Researcher: One histidine, sitting in a strand of the target, gives this site much of its character: it is aromatic, it can hydrogen-bond, and it has arginines for neighbours. The target is a bacterial plasmid stabilization system protein, and the binder is a nanobody. Numbering simply runs along each chain.

Target sequence: MSYTAHIARKAAKEIKGLDKATAKRIRERIRELAVDPYDRRISGPIKMGEGMRKSRVGDWRLIFKIDDTHQLIIILAVKPRRRAYPNQ

Starting nanobody: EVQLVESGGGLVQAGGSLRLSCAASGFTFSTKYFTWYRQAPGKEREWVAAISSSGRTKYADSVKGRFTISRDNSKNTVYLQMNSLKPEDTAVYYCNVGEEEDGLIIELYWGQGTQVTVSS

A model of the two together, with the target as the first chain:
């Protein structure tokens, strides 16, 4: 049984600001997370106790929350990954 | 041009009932996914109930059996009937609209909220 994925307004705007190929990859990742938001290949915690999780998609990072009681995931933000110069 | 206007909030004694309305304009109503959220002072915003474009409903466990979400496409309005109200239901209630796209709900707009206060 999969989760319902809500993309918060801020995250939706961030996704719209990406090139089409990147936006498509981000949406595909969100669908993967809706199938299993705890899949360790694509999802990891940020802070214990706050319930926030992250998922890497190329040069981008999704920030999301999981509501297991209602089978929801909420995509809160899409941010650039921090990287060390000059390898990026 | 897009508006979501919640109304119907107020002060009510425990055990009472209220019906909230979310009047929508500026977009195609019948194809949209609607969600009610609430936020009590000092607490995070809490998901309450949702209704899909096809009329499928979901509820938070804390309100199941007491609250009913419904929609009237002819009036472009979503309702939240709240029965058997408790002081714990005191909050600002917000209507949210989203687009259903390939199994995703993309949030578009939030209303400004309506206050519900339940006295003991």
């Amino acid at each position: 049984m999969s989760y319902t994925a809500h993309i918060a307004r801020k995250a939706a705007k961030e996704i719209k600001g990406l090139d089409k190929a990147t936006a498509k990859r981000i949406r595909e990742r969100i669908r993967e997370l809706a199938v299993d938001p705890y899949d360790r290949r694509i999802s990891g915690p940020i802070k214990m106790g706050e319930g926030m999780r992250k998922s890497r998609v190329g040069d981008w990072r999704l920030i999301f929350k999981i509501d297991d009681t209602h089978q929801l995931i909420i995509i809160l933000a899409v941010k650039p990954r921090r990287r060390a110069y000059p390898n990026q | 041009e897009v508006q979501l206007v919640e109304s119907g909030g107020g002060l009510v004694q425990a055990g009472g009932s209220l019906r909230l309305s979310c009047a929508a304009s500026g977009f195609t109503f019948s194809t949209k996914y609607f969600t009610w959220y609430r936020q009590a002072p000092g607490k995070e915003r809490e998901w309450v109930a949702a209704i899909s474009s096809s009329g499928r409903t979901k509820y938070a466990d804390s309100v199941k059996g007491r609250f009913t979400i419904s929609r009237d496409n002819s009036k472009n309005t979503v309702y939240l009937q709240m029965n058997s109200l408790k002081p714990e239901d005191t909050a600002v209630y917000y209507c949210n609209v989203g687009e259903e796209e390939d199994g995703l709900i993309i949030e578009l707009y939030w209303g400004q909220g309506t206050q519900v206060t339940v006295s003991s």

How does the starting design meet that histidine?

Modeller: Everything here about structure or binding is a computed inference; none of it has been observed in an experiment. In the model, the binder's Tyr33 and Ile105 rest against the target's His6. Ile105, in CDR3, also pairs backbone to backbone with the target's Ala5 and Ile7, and the binder's Glu107 does the same with Ile7. Nearby, the binder's Leu104 covers the target's Ile7, Ile30 and Arg31. At the other side, the binder's Trp47 sits on the target's His70 and Leu72, and its Glu44 forms a salt bridge with the target's Lys65.

Researcher: The first variant is G98A, early in CDR3. Gly98 has no steady contact with the target. What does a methyl group do there?

Modeller: The predicted effect is positive, so G98A joins the current lead. Ala98 doesn't reach the target either, so the contacts don't explain the gain. Alanine is less flexible than glycine, and a steadier loop is one possible reason.

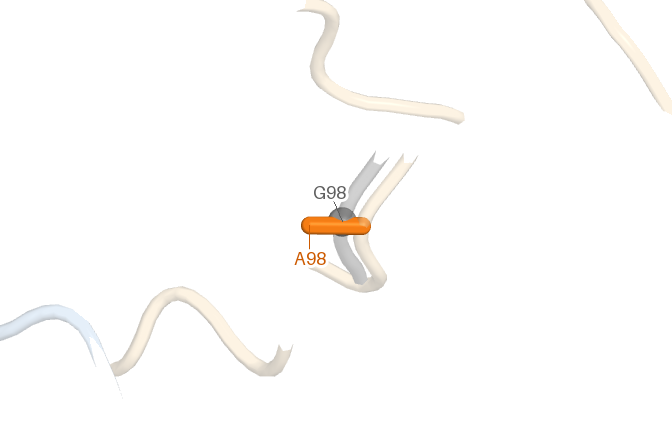
Close-up of G98A, old side chain in gray and new one in orange; target residues are blue in these views, but none is close enough to be drawn here. In every panel, a dashed line is a polar contact in that particular model; the text follows the consensus of the predictions, so the two can differ.

Researcher: Next is L104K. In the current lead, the binder's Leu104 lies against the target's Ile7, Arg27 and Arg31. Can a lysine take over?

Modeller: It underperforms the current lead in silico by a wide margin, and the substitution is dropped. The binder settles in a different pose, with Lys104 against the target's Arg81 and Arg82, where like charges meet. Probably a positive side chain is a poor replacement for a greasy one beside arginines.

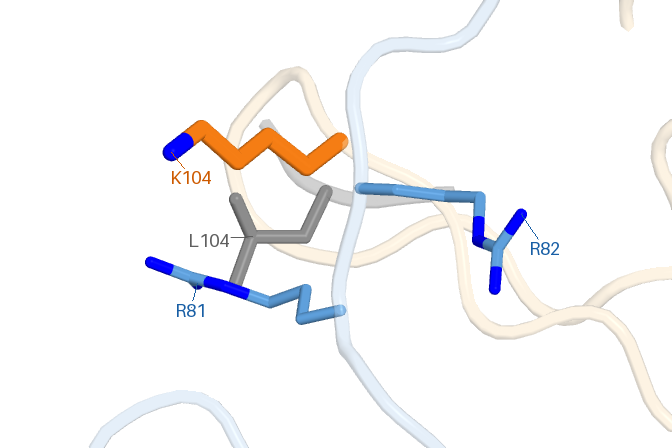
Close-up of L104K, the old binder laid onto the new pose, with the target's Arg81 and Arg82.

Researcher: Then a double variant, K58Y with L104F. Lys58, in CDR2, only grazes the target's Thr4, His70, Gln71 and Leu72, while Leu104 has the contacts just described. Does more aromatic surface help?

Modeller: This pair ranks lower than the current lead, which stays as it was. Phe104 actually spreads further, over the target's Ala5, Ile7, Arg27, Ile30 and Arg31. Tyr58 finds no steady partner, however, and the binder's Asp61 loses its backbone hydrogen bond to the target's His70. That loss may matter, but the pair can't tell us which substitution is responsible.

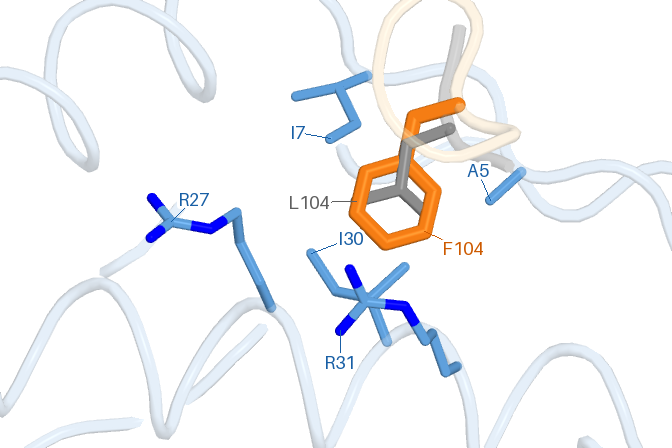
Close-up of L104F with the target's Ala5, Ile7, Arg27, Ile30 and Arg31.

Researcher: Now S54G with E107D. Ser54, in CDR2, has no steady contact. Glu107 pairs with the target's Ile7 through its backbone, lies along Ile7, Ala8 and Arg9, and its side chain hydrogen-bonds to the backbone of Arg9. Is the shorter acid enough?

Modeller: There is a predicted loss, and neither substitution is kept. Asp107 holds the Ile7 pairing and gains a hydrogen bond to the target's His6, but its side chain no longer bonds to Arg9's backbone. Asp61's bond to His70 goes too. Aspartate's shorter reach could account for the first of those losses; Gly54 still touches nothing steadily.

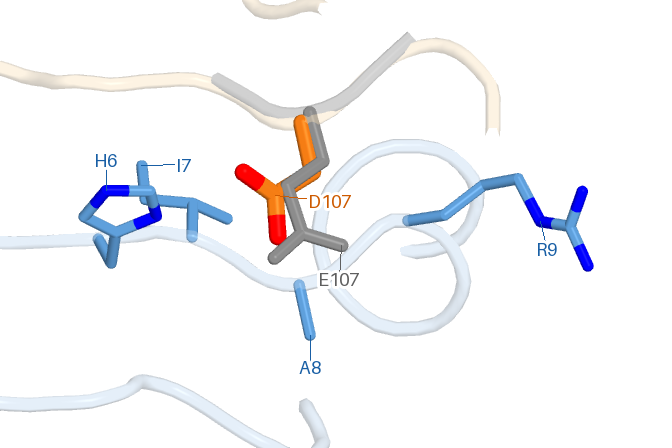
Close-up of E107D with the target's His6, Ile7, Ala8 and Arg9.

Researcher: What about L108A? Leu108, late in CDR3, gives the target's Arg9 a hydrogen bond from its backbone.

Modeller: The variant ranks below the current lead, so Leu108 remains. Ala108 makes only slight contact with Arg9, and the backbone bond is gone. Next door, Glu107 picks up a hydrogen bond to the target's His6 but no longer lies against Arg9. The missing backbone bond is the likeliest reason for the drop.

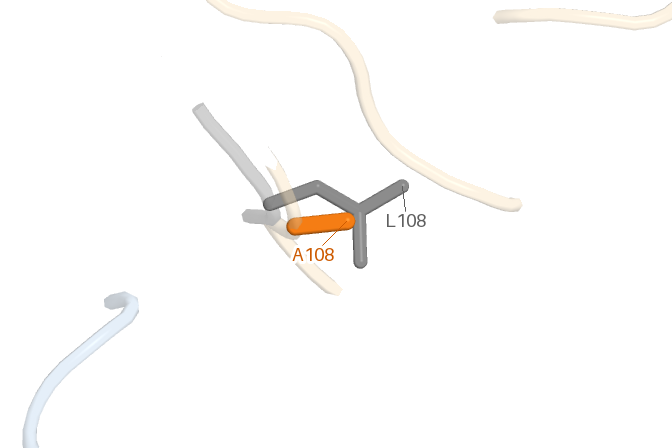
Close-up of L108A; no target residue is close enough to be drawn.

Researcher: E107D comes back, this time with K58L. Lys58 still grazes the strand residues and His70, and Glu107 has its usual bonds to Ile7 and Arg9. What does this combination do?

Modeller: The predicted effect is strongly negative, and the current lead is unchanged. Leu58 has no steady contact. Asp107 again bonds to the target's His6 and pairs with Ile7, without the side-chain bond to Arg9's backbone. Around His70, the binder loses both Ala60's packing and Asp61's backbone bond. A weakened hold on His70 fits the result, though the two substitutions can't be separated here.

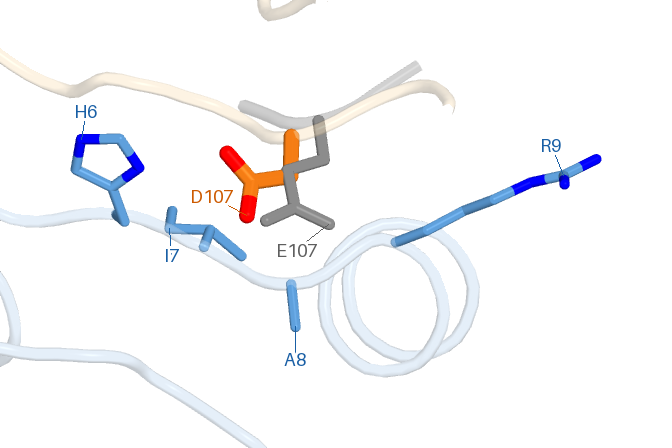
Close-up of E107D, from the variant that also carries K58L, with the target's His6, Ile7, Ala8 and Arg9.

Researcher: Next, I105Y. The binder's Ile105 pairs with the target's Ala5 and Ile7 through its backbone and rests its side chain on His6. Would a tyrosine stack better?

Modeller: In silico it underperforms the current lead, and Ile105 stays. Tyr105 keeps the backbone pairing and covers both Thr4 and His6 on the target, so the listed contacts don't explain the loss. Perhaps the larger, more polar ring simply suits the spot less well than a compact isoleucine.

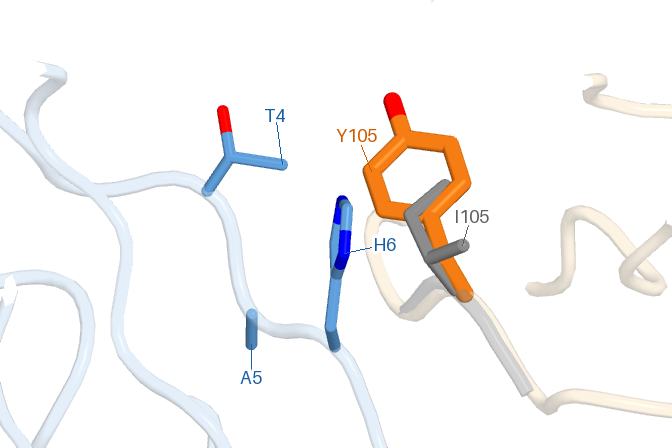
Close-up of I105Y with the target's Thr4, Ala5 and His6.

Researcher: S54G on its own, then. Ser54 has no steady contact to lose.

Modeller: The prediction is level with the current lead, and the substitution isn't carried forward. Gly54 touches nothing steadily, and the one change is that the binder's Asp102 now leans on the target's Arg31. A residue away from the target has little to alter. This also suggests that E107D was behind most of the earlier loss in the pair with S54G.

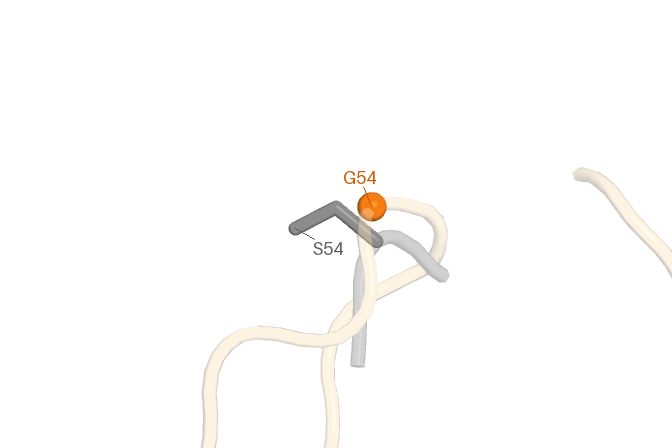
Close-up of S54G; no target residue is close enough to be drawn.

Researcher: And E107L? It removes the acid from Glu107, whose side chain bonds to the backbone of the target's Arg9, but keeps a similar bulk.

Modeller: A large predicted loss; the current lead keeps Glu107. Leu107 lies on the target's His6 and Ile7 and pairs through its backbone with Ile7 and Arg9, while Leu104 gains contact with Ile30. Those additions don't make up the difference. Leucine's side chain can't hydrogen-bond and carries no charge to suit a neighbouring arginine, which is a plausible reason.

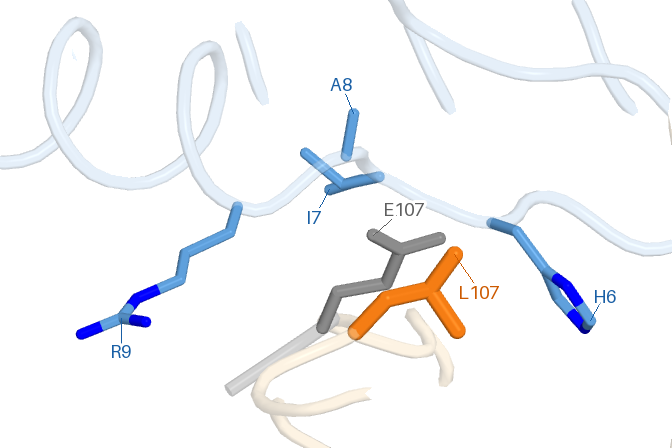
Close-up of E107L with the target's His6, Ile7, Ala8 and Arg9.

Researcher: Back to CDR2 with Y59F. Tyr59 makes only light contact with the target's His70. Does its hydroxyl matter?

Modeller: Apparently not: the variant comes out about even, and the current lead keeps Tyr59. Phe59 has the same light contact with His70, so the hydroxyl seems to contribute little.

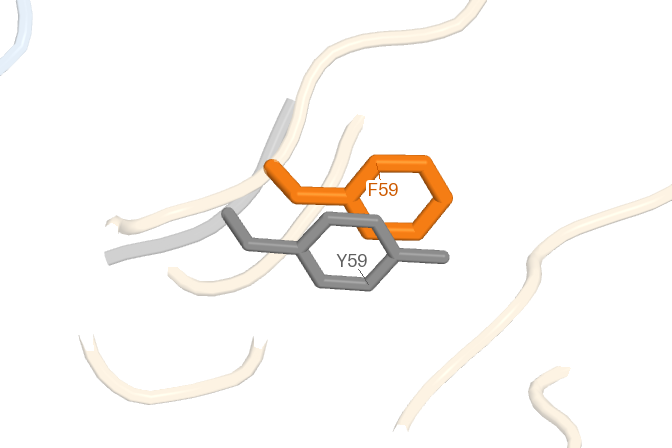
Close-up of Y59F; no target residue is close enough to be drawn.

Researcher: L104N is next. It is polar but uncharged, in place of the leucine that covers the target's Ile7, Arg27 and Arg31.

Modeller: It ranks far lower, and Leu104 stays. The model doesn't settle on a reliable placement, so there are no new contacts to interpret. A polar side chain probably gives up the nonpolar cover that Ile7 favours.

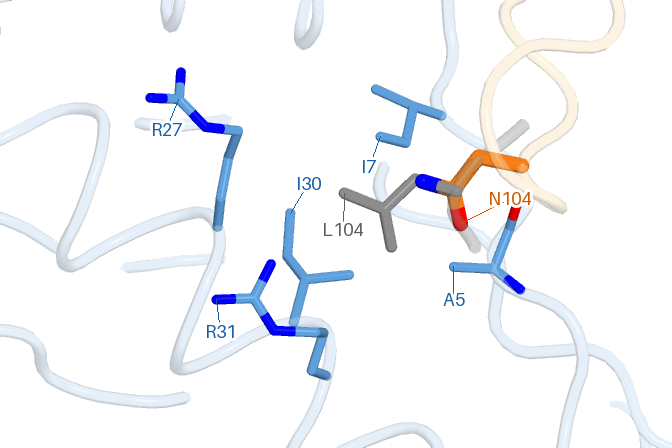
Close-up of L104N with the target's Ala5, Ile7, Arg27, Ile30 and Arg31.

Researcher: Now Y33W with E107Q. Tyr33, in CDR1, rests on the target's His6, and Glu107 has its bonds to Ile7 and Arg9. Glutamine is as long as glutamate but neutral.

Modeller: The pair falls far behind the current lead and is set aside. Again the predicted placement is too uncertain to read contacts from. Losing the negative charge near Arg9 may contribute, but the larger Trp33 could be equally at fault.

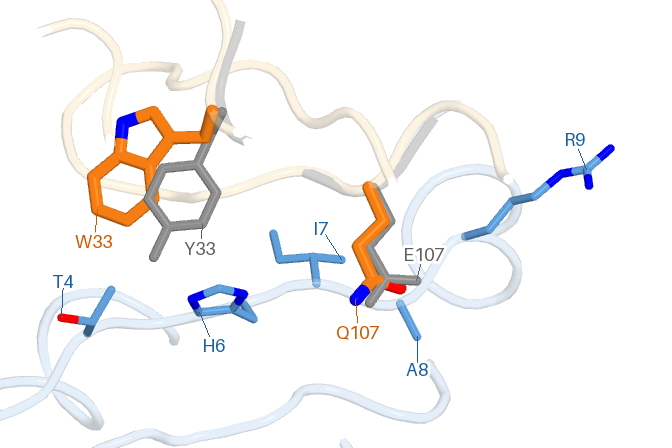
Close-up of Y33W and E107Q with the target's Thr4, His6, Ile7, Ala8 and Arg9.

Researcher: T35Q also points towards that histidine. Thr35, in CDR1, just brushes the target's His6.

Modeller: The predicted effect is negative, so Thr35 is retained. Gln35 does form a hydrogen bond to His6, yet the variant still loses ground. The contacts leave this unexplained; the cost of fitting a longer polar side chain might outweigh the new bond.

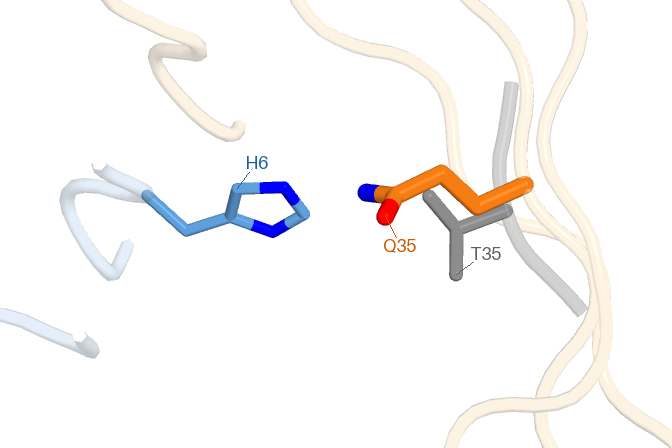
Close-up of T35Q with the target's His6.

Researcher: Then Y59F with Y109R. Tyr59 lightly meets the target's His70, and Tyr109, at the end of CDR3, lightly meets Arg9.

Modeller: No real change is predicted, and the current lead stands. Phe59 behaves as Tyr59 did. Arg109 sits near Arg9, like charge beside like charge, while Leu104 gains contact with the target's Ile30. Since Y59F alone was also neutral, Y109R seems to cost little, perhaps because Tyr109 contributed little to begin with.

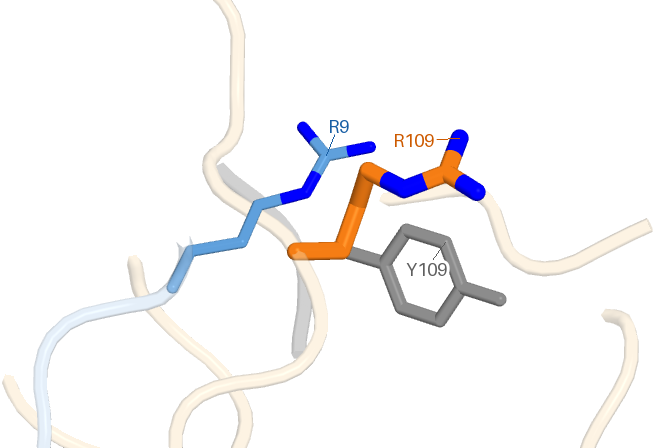
Close-up of Y109R with the target's Arg9.

Researcher: Position 59 once more, now Y59H, in place of the tyrosine that lightly meets His70.

Modeller: This one outperforms the current lead in silico, and Y59H is carried forward. Yet His59 has no steady contact with the target, so the interface offers no explanation. Any benefit may come from within the binder, which these contacts can't show.

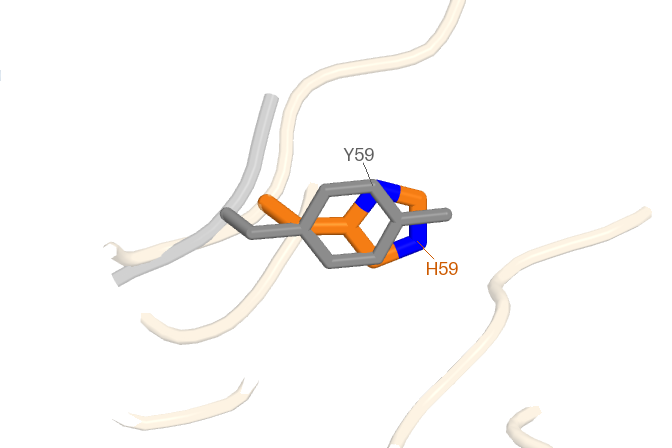
Close-up of Y59H; no target residue is close enough to be drawn.

Researcher: Two arginines together: D102R and L108R, both in CDR3. Asp102 now only skims the target's Arg31, and Leu108 has its backbone bond to Arg9. Isn't this target already rich in positive charge?

Modeller: It is, but the pair ranks higher, and both substitutions enter the lead. Arg102 forms a salt bridge with the target's Glu28, bonds to Arg31 through its backbone and lies along Arg31, despite the like charge. Arg108 keeps the backbone bond to Arg9. Glu107 now bonds to His6 instead of Arg9's backbone. The Glu28 salt bridge is a likely contributor, though the pair doesn't isolate it.

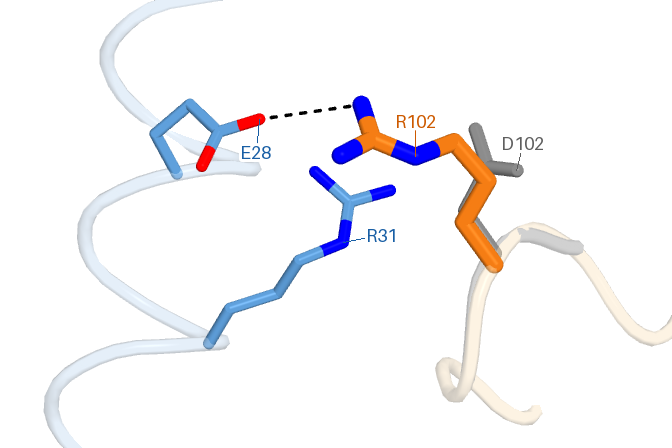
Close-up of D102R with the target's Glu28 and Arg31.

Researcher: So which design is best overall?

Modeller: This last one, carrying G98A, Y59H, D102R and L108R. It is predicted to be far better than the start, with moderate confidence in its interface.

Final nanobody: EVQLVESGGGLVQAGGSLRLSCAASGFTFSTKYFTWYRQAPGKEREWVAAISSSGRTKHADSVKGRFTISRDNSKNTVYLQMNSLKPEDTAVYYCNVAEEERGLIIERYWGQGTQVTVSS

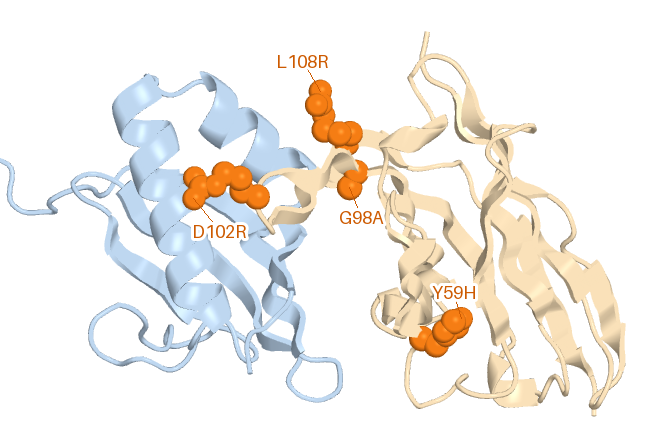
The whole final complex, target in pale blue and binder in pale orange, with the side chains that differ from the start as orange spheres.

Researcher: What does this target want from a binder?

Modeller: The predictions favor a CDR3 that pairs with the target's strand through the backbones of Ile105 and Glu107. Position 104 needs a nonpolar side chain over Ile7 and the neighbouring helix: lysine and asparagine both fare far worse, while phenylalanine was tested only alongside K58Y. At 105, isoleucine is favored over tyrosine.

Position 107 favors glutamate. Leucine is much worse, aspartate fell short in both pairings, and glutamine is unresolved because it came with Y33W. At 108, the backbone bond to Arg9 seems to matter most: alanine loses it, arginine keeps it.

Researcher: And charge?

Modeller: It depends on the exact neighbour. An arginine at 102 can reach Glu28, but a lysine at 104 ends up among arginines. Around His70, Trp47, Ala60 and Asp61 supply packing and a backbone bond worth preserving. Finally, a new contact is no guarantee: T35Q gains a bond to His6 and still ranks lower, while G98A and Y59H are predicted to help without steadily touching the target.